A methionine lay exposed among the helices of CsoR, the repressor of the copZA operon from an Actinomycetes bacterium, with phenylalanines and leucines nearby and charged side chains farther out. An 88-residue minibinder, made of an aspartate-rich tail and two helices, was modelled against this surface. Nothing was measured at the bench: every structure and effect described here was predicted by computation.

Target sequence: MNIPETDRDDIIRRLRRVEGQIRGVQQMIEDERECNDILTQFAAANRALSRAGFKFLSATMDQCRLHPDEADESGYTYETLEKMFLRLG

Starting binder: DDDDDDDDDDDADDDDDDDLLKKEIKQRRSFIKEISRRLELYRAEYSDAKKKGDSEEVLERARNYIKLAENFLRYYEKELKELEEELQ

The methionine was M61 of the target. In the starting model, the binder's first helix ran past target R47, R51, F54, D62 and R65, while its second helix lay against target M61, Y78, L81 and F85. Each candidate was made by mutating the template, meaning the best binder so far, and was compared with it.

The first candidate, D15G with E34A, left predicted affinity essentially unchanged and was not retained. Binder E34 had formed a salt bridge with target R51 and rested against target F54; alanine kept only the latter contact. G15, in the tail, just grazed target N36. The salt bridge appeared dispensable, perhaps because exposed ion pairs compete with water.

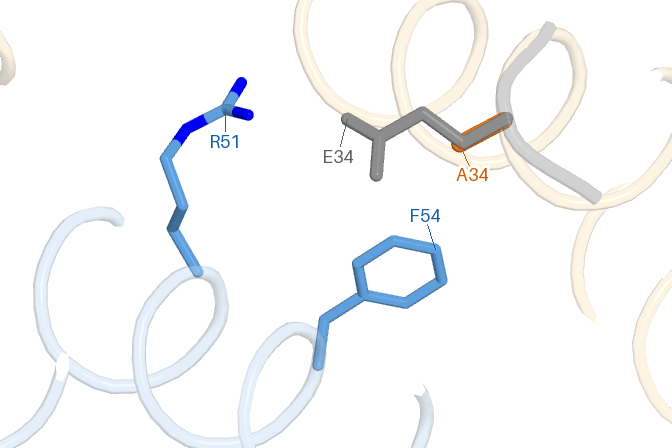
E34A beside target R51 and F54, with the old side chain in gray, the new one in orange and target residues in blue. Only one of the repeated predictions is pictured each time, with dashes for its possible hydrogen bonds; some don't hold up in repeat predictions, and the text doesn't count them.

With D2E, D15G and F72M, predicted affinity increased, and this candidate became the template. M72 lay against target M61 and F85, as the phenylalanine had. E2 made no lasting contact, G15 brushed target N36 and T40, and binder L20 lost touch with target A43. A flexible methionine may have fitted the nonpolar surface better than a rigid ring, although the tail mutations could have contributed.

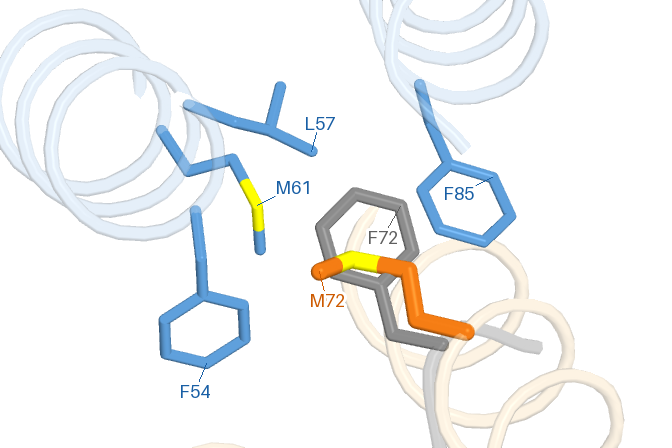
F72M among target F54, L57, M61 and F85.

D17S with the reversion M72F was inferior by the score. Neither aspartate nor serine at binder position 17 engaged the target. The restored F72 met target L57 as well as M61 and F85, so touching more of the surface brought no evident benefit. The result supported a preference for methionine here without isolating it.

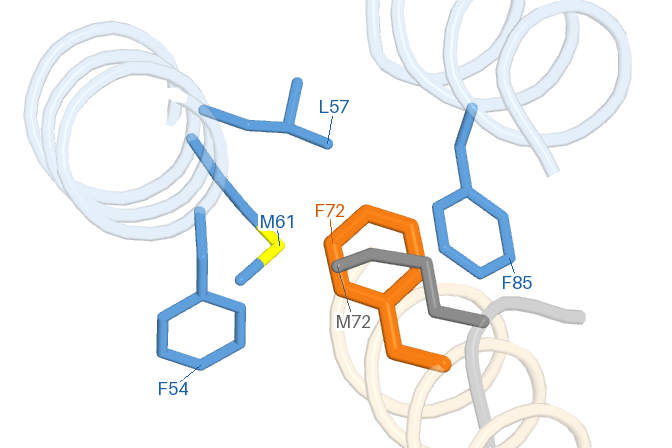
M72F with target F54, L57, M61 and F85.

Predicted affinity fell when F31M was combined with E45Q. M31 kept the ring's partners, target R51 and F54, while Q45 reduced a salt bridge with target R65 to a hydrogen bond. Binder E34 gained a salt bridge to target K55, but binder Y65 lost its hydrogen bonds to the target backbone. Either the missing aromatic face or the missing charge could have been responsible.

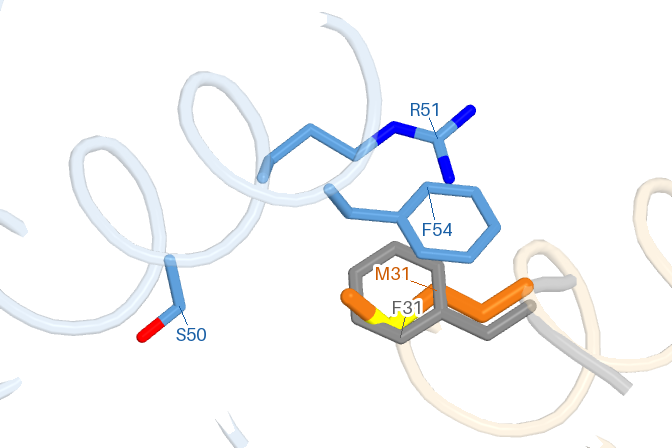
F31M near target S50, R51 and F54.

D8E and Y65W together were level with the template by the score, so it stayed in place. Binder Y65 had lain against target C64, R65 and L81, hydrogen bonding to the backbone of C64 and R65. Tryptophan gave up those bonds but extended to target M61 and Y78, possibly an even exchange. E8 lost the aspartate's glancing contact with target R14 and R17.

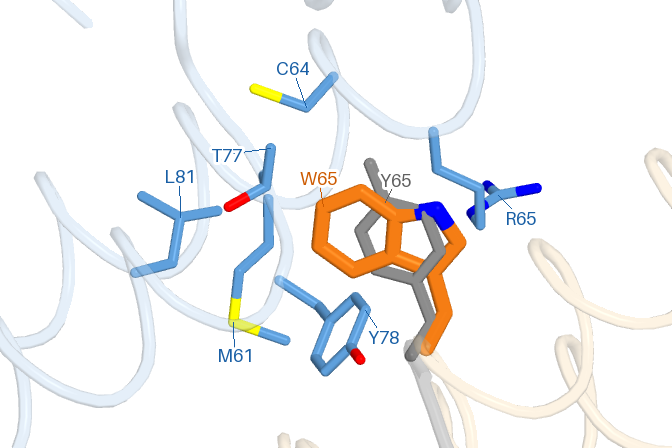
Y65W surrounded by target M61, C64, R65, Y78 and L81.

For D5W with L68E, predicted affinity was far lower, and the model could not place the binder reliably. D5 had made no persistent contact, whereas binder L68 had nestled against target M61, L81 and E82. A carboxylate there would have to shed water beside nonpolar side chains and approach another acid, making L68E the likelier cause.

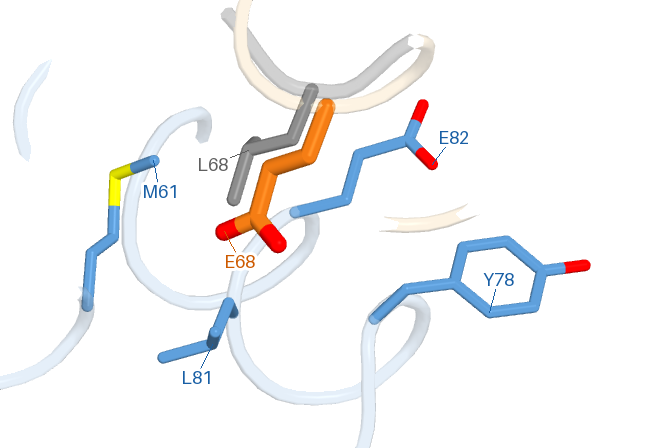
L68E with target M61, Y78, L81 and E82.

The candidate carrying Y65F and Y75V was superior by the score and took over as the template. F65 stayed against target C64 and R65, without the tyrosine's hydrogen bonds or its contact with target L81. V75 still met target F85 but no longer touched or hydrogen bonded to target G89. The contacts, which only diminished, did not explain the gain, though they suggested that neither hydroxyl was needed.

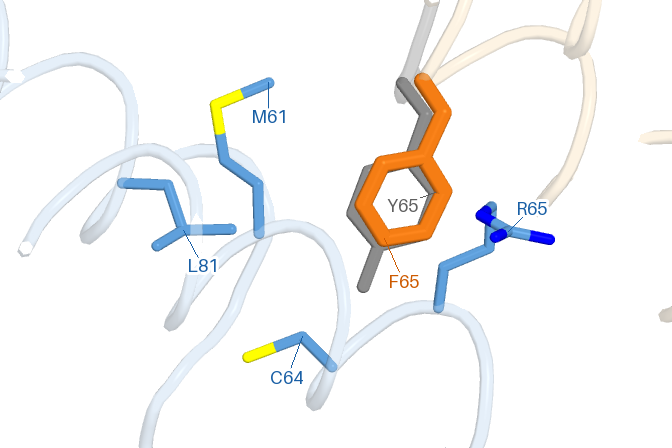
Y65F next to target M61, C64, R65 and L81.

K23R with V75T lowered predicted affinity. Both new residues kept their predecessors' partners, target R47 for R23 and target F85 for T75. Threonine resembles valine in shape but replaces a methyl with a hydroxyl, which may have suited the aromatic neighbour less well. Arginine also brought a bulkier positive group alongside target R47, and the two effects could not be separated.

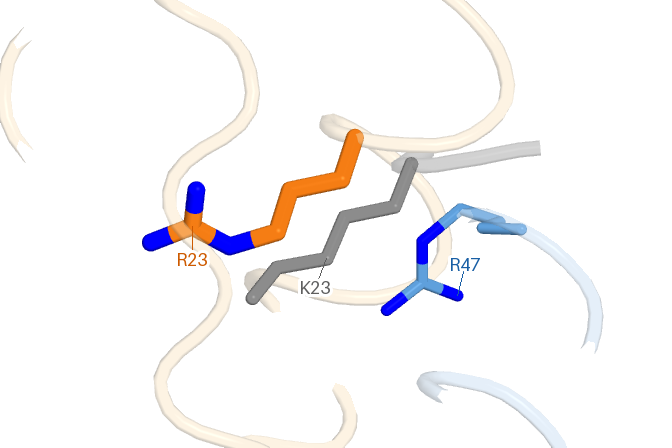
K23R alongside target R47.

D7E, L20R and K23A made no appreciable difference to predicted affinity and were set aside. Binder L20 had rested on target T40, whereas R20 only skimmed target A43 and R47. A23 still touched target R47, and position 7 remained free of steady contacts. Neither the leucine nor the lysine seemed essential at this end of the first helix.

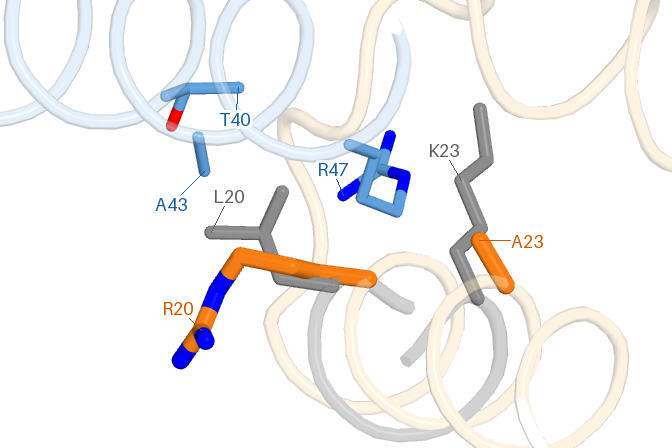
L20R and K23A opposite target T40, A43 and R47.

Predicted affinity decreased sharply with D13R and L68Q. In the tail, R13 lost only a faint contact with target T40. Q68 remained against target Y78, L81 and E82 and hydrogen bonded to the backbone of L81, but it lost the leucine's contact with target M61. Since even a neutral polar residue accompanied a large decline, position 68 probably required nonpolar packing, beyond simply avoiding a negative charge.

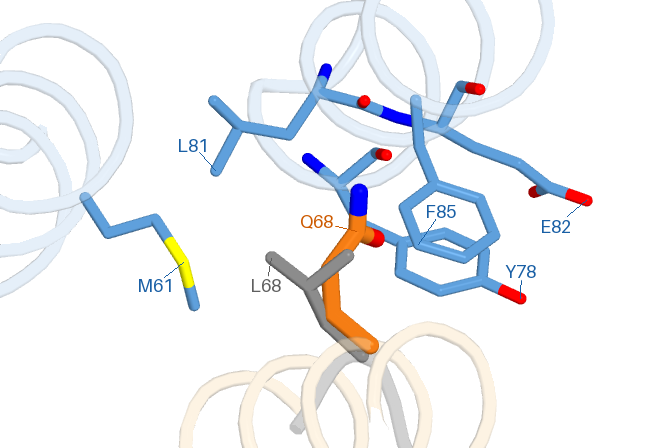
L68Q among target M61, Y78, L81, E82 and F85.

The combination of L20E, I35F and Y42L was markedly inferior by the score and yielded no dependable binding geometry. In the template, binder L20, I35 and Y42 had touched target T40, F54 and R65, respectively. A larger ring at 35 might have crowded target F54, and leucine at 42 might have left a gap, but no single mutation could be blamed.

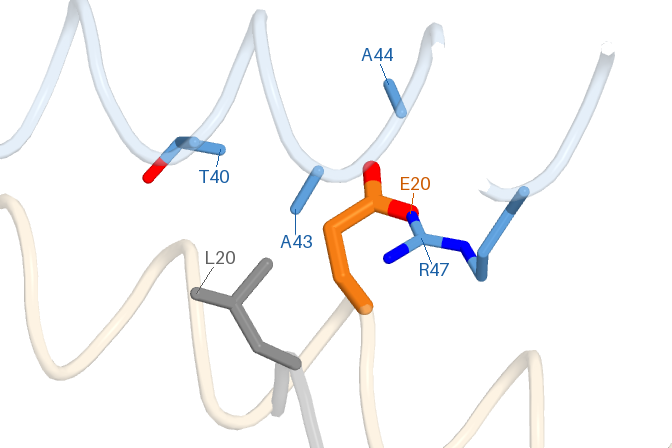
L20E near target T40, A43, A44 and R47, with the variant overlaid on the template's pose.

D9E with Q27W also gave much lower predicted affinity, with the binder's position left uncertain. D9 had had no regular partner, but binder Q27 had lain along target R47 and hydrogen bonded to its backbone. An indole was plausibly too bulky for so close an approach and unable to reproduce that bond.

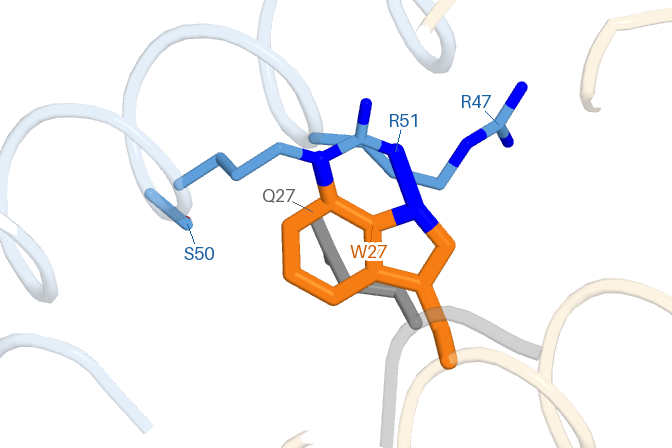
Q27W with target R47, S50 and R51.

Predicted affinity rose with E45D and N71L, and both mutations passed into a new template. The shorter D45 preserved the salt bridge to target R65. Binder N71 had hydrogen bonded to target E82; leucine instead packed against both E82 and F85 of the target. Binder Y42 also gained contact with target M61, while binder L68 lost target E82. Wider nonpolar coverage was a reasonable explanation, though the aspartate may have shared in the gain.

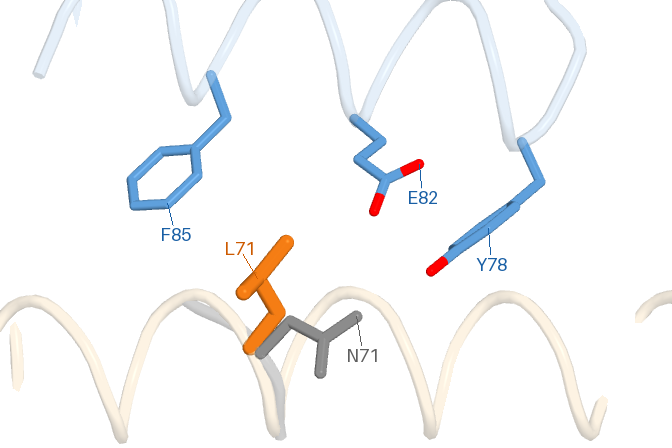
L71 replacing asparagine in the mutation N71L, beside target Y78, E82 and F85.

D3P with K67Y proved inferior by the score. Position 3 stayed clear of the target, and Y67 leaned on target Y78 just as the lysine had. Binder Y42 even gained a hydrogen bond to target D62, so the contacts did not account for the decline. Removing a positive charge near target E82 was one possible cost.

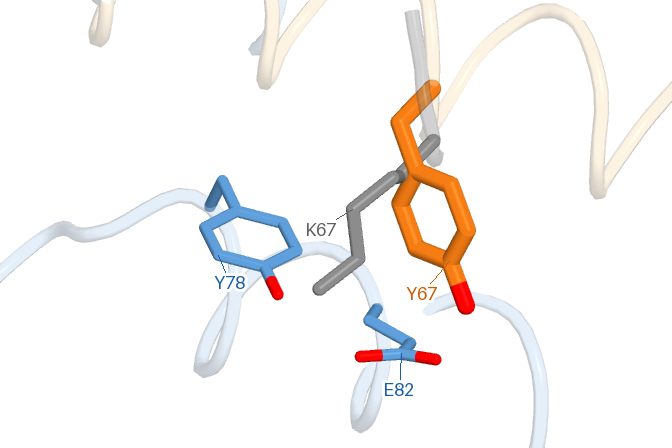
K67Y near target Y78 and E82.

When D11E was paired with R38A, predicted affinity decreased. Binder D11 had formed a salt bridge with target R17, and binder R38 another with target D62; neither replacement held any steady contact. The bridge from binder D7 to target R14 disappeared too. Lost charge pairing probably mattered, whether in the tail, the helix or both.

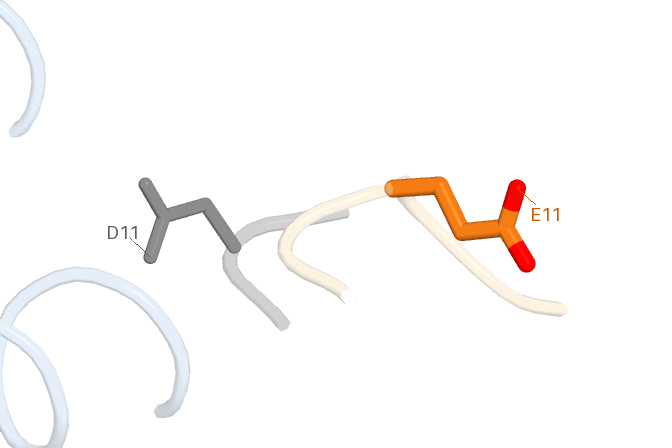
D11E, with the template overlaid on the new pose and no target residue near enough to be drawn.

D11E, L20R and E24Y together left predicted affinity about the same, and the template was kept. R20 hydrogen bonded to target N36 and T40. Y24 surrendered the glutamate's salt bridge with target R47 but stayed against that residue and hydrogen bonded to target N46. The tail rearranged, with the backbone of E11 bonding to target R47 and binder D10 taking over target R17. Its aspartates could apparently stand in for one another, which cast more suspicion on R38A in the preceding candidate.

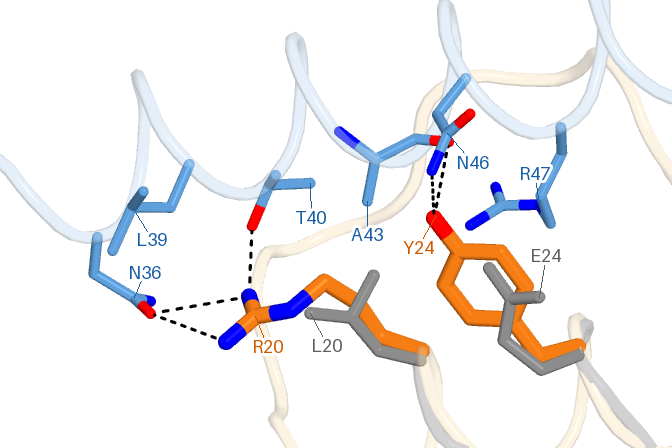
L20R and E24Y facing target N36, T40, A43, N46 and R47.

S30D, D45E and L68K caused a steep drop in predicted affinity, and no trustworthy complex emerged. Binder S30 had hydrogen bonded to target R51, while D45E merely restored a glutamate that earlier templates had carried. Lysine would have put a charge where binder L68 had met target M61, Y78 and L81. Although never tested alone, acidic, neutral polar and basic replacements of this leucine had each accompanied a large loss.

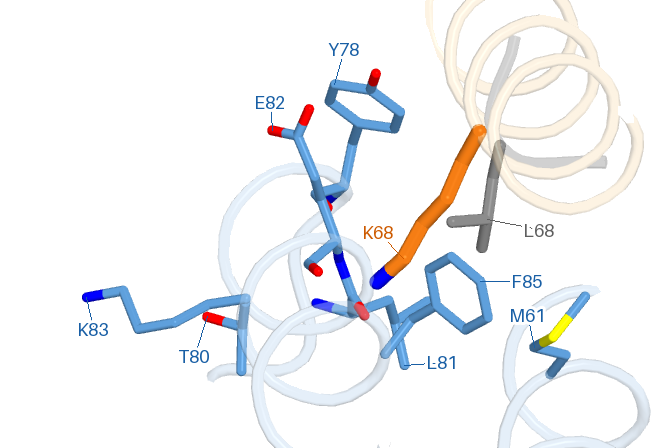
L68K near target M61, Y78, L81, E82 and F85, with the variant overlaid on the template's pose.

With K23R and R61A, predicted affinity was far lower. R23, like the lysine, sat against target R47 with like charges close together. Binder R61 had lain on target P68 and formed a salt bridge with target D72, and alanine did neither. Loss of this anchor was the more obvious explanation, but K23R had appeared in an earlier inferior candidate and may have added to the cost.

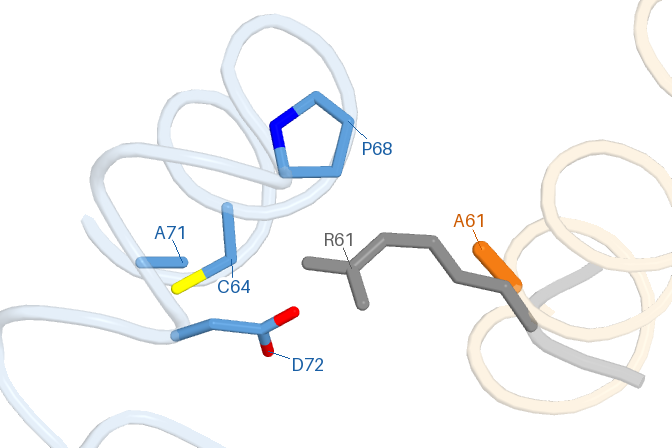
R61A opposite target C64, P68, A71 and D72.

The best design overall was the template established by E45D and N71L, which also carried D2E, D15G, Y65F, F72M and Y75V. Its predicted affinity was far higher than that of the starting binder, and its interface was modelled with confidence.

Final binder: DEDDDDDDDDDADDGDDDDLLKKEIKQRRSFIKEISRRLELYRADYSDAKKKGDSEEVLERARNFIKLAELMLRVYEKELKELEEELQ

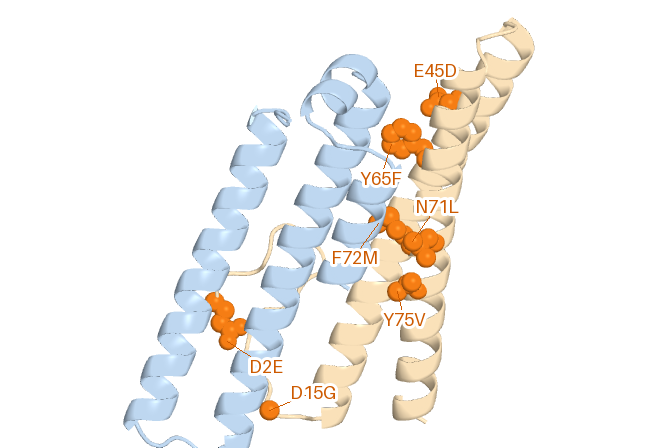
The final complex, with the target in pale blue, the binder in pale orange and side chains that differ from the start as orange spheres.

Above all, the predictions favored nonpolar cover over target F54, M61, L81 and F85. On the binder's second helix this meant leucine at 68, together with F65, L71, M72, V75 and Y76; on the first it meant F31, I35 and Y42. Hydrogen bonds from positions 65, 71 and 75 were not required. Around this core, the favored designs kept arginines at binder 38 and 61 for target D62 and D72, an acid at 45 for target R65, and glutamine at 27 for the backbone of target R47. The acidic tail paired with target R14, R17 and R51 through shifting partners, and binder positions 20, 24 and 34 tolerated some substitution.

Because mutations always came in groups, individual assignments remained inferences. The predictions argued most consistently against a polar or charged residue at binder position 68, and more tentatively against bulky rings at 27 or 35, arginine at 23, threonine at 75, and trimming either R38 or R61 to alanine.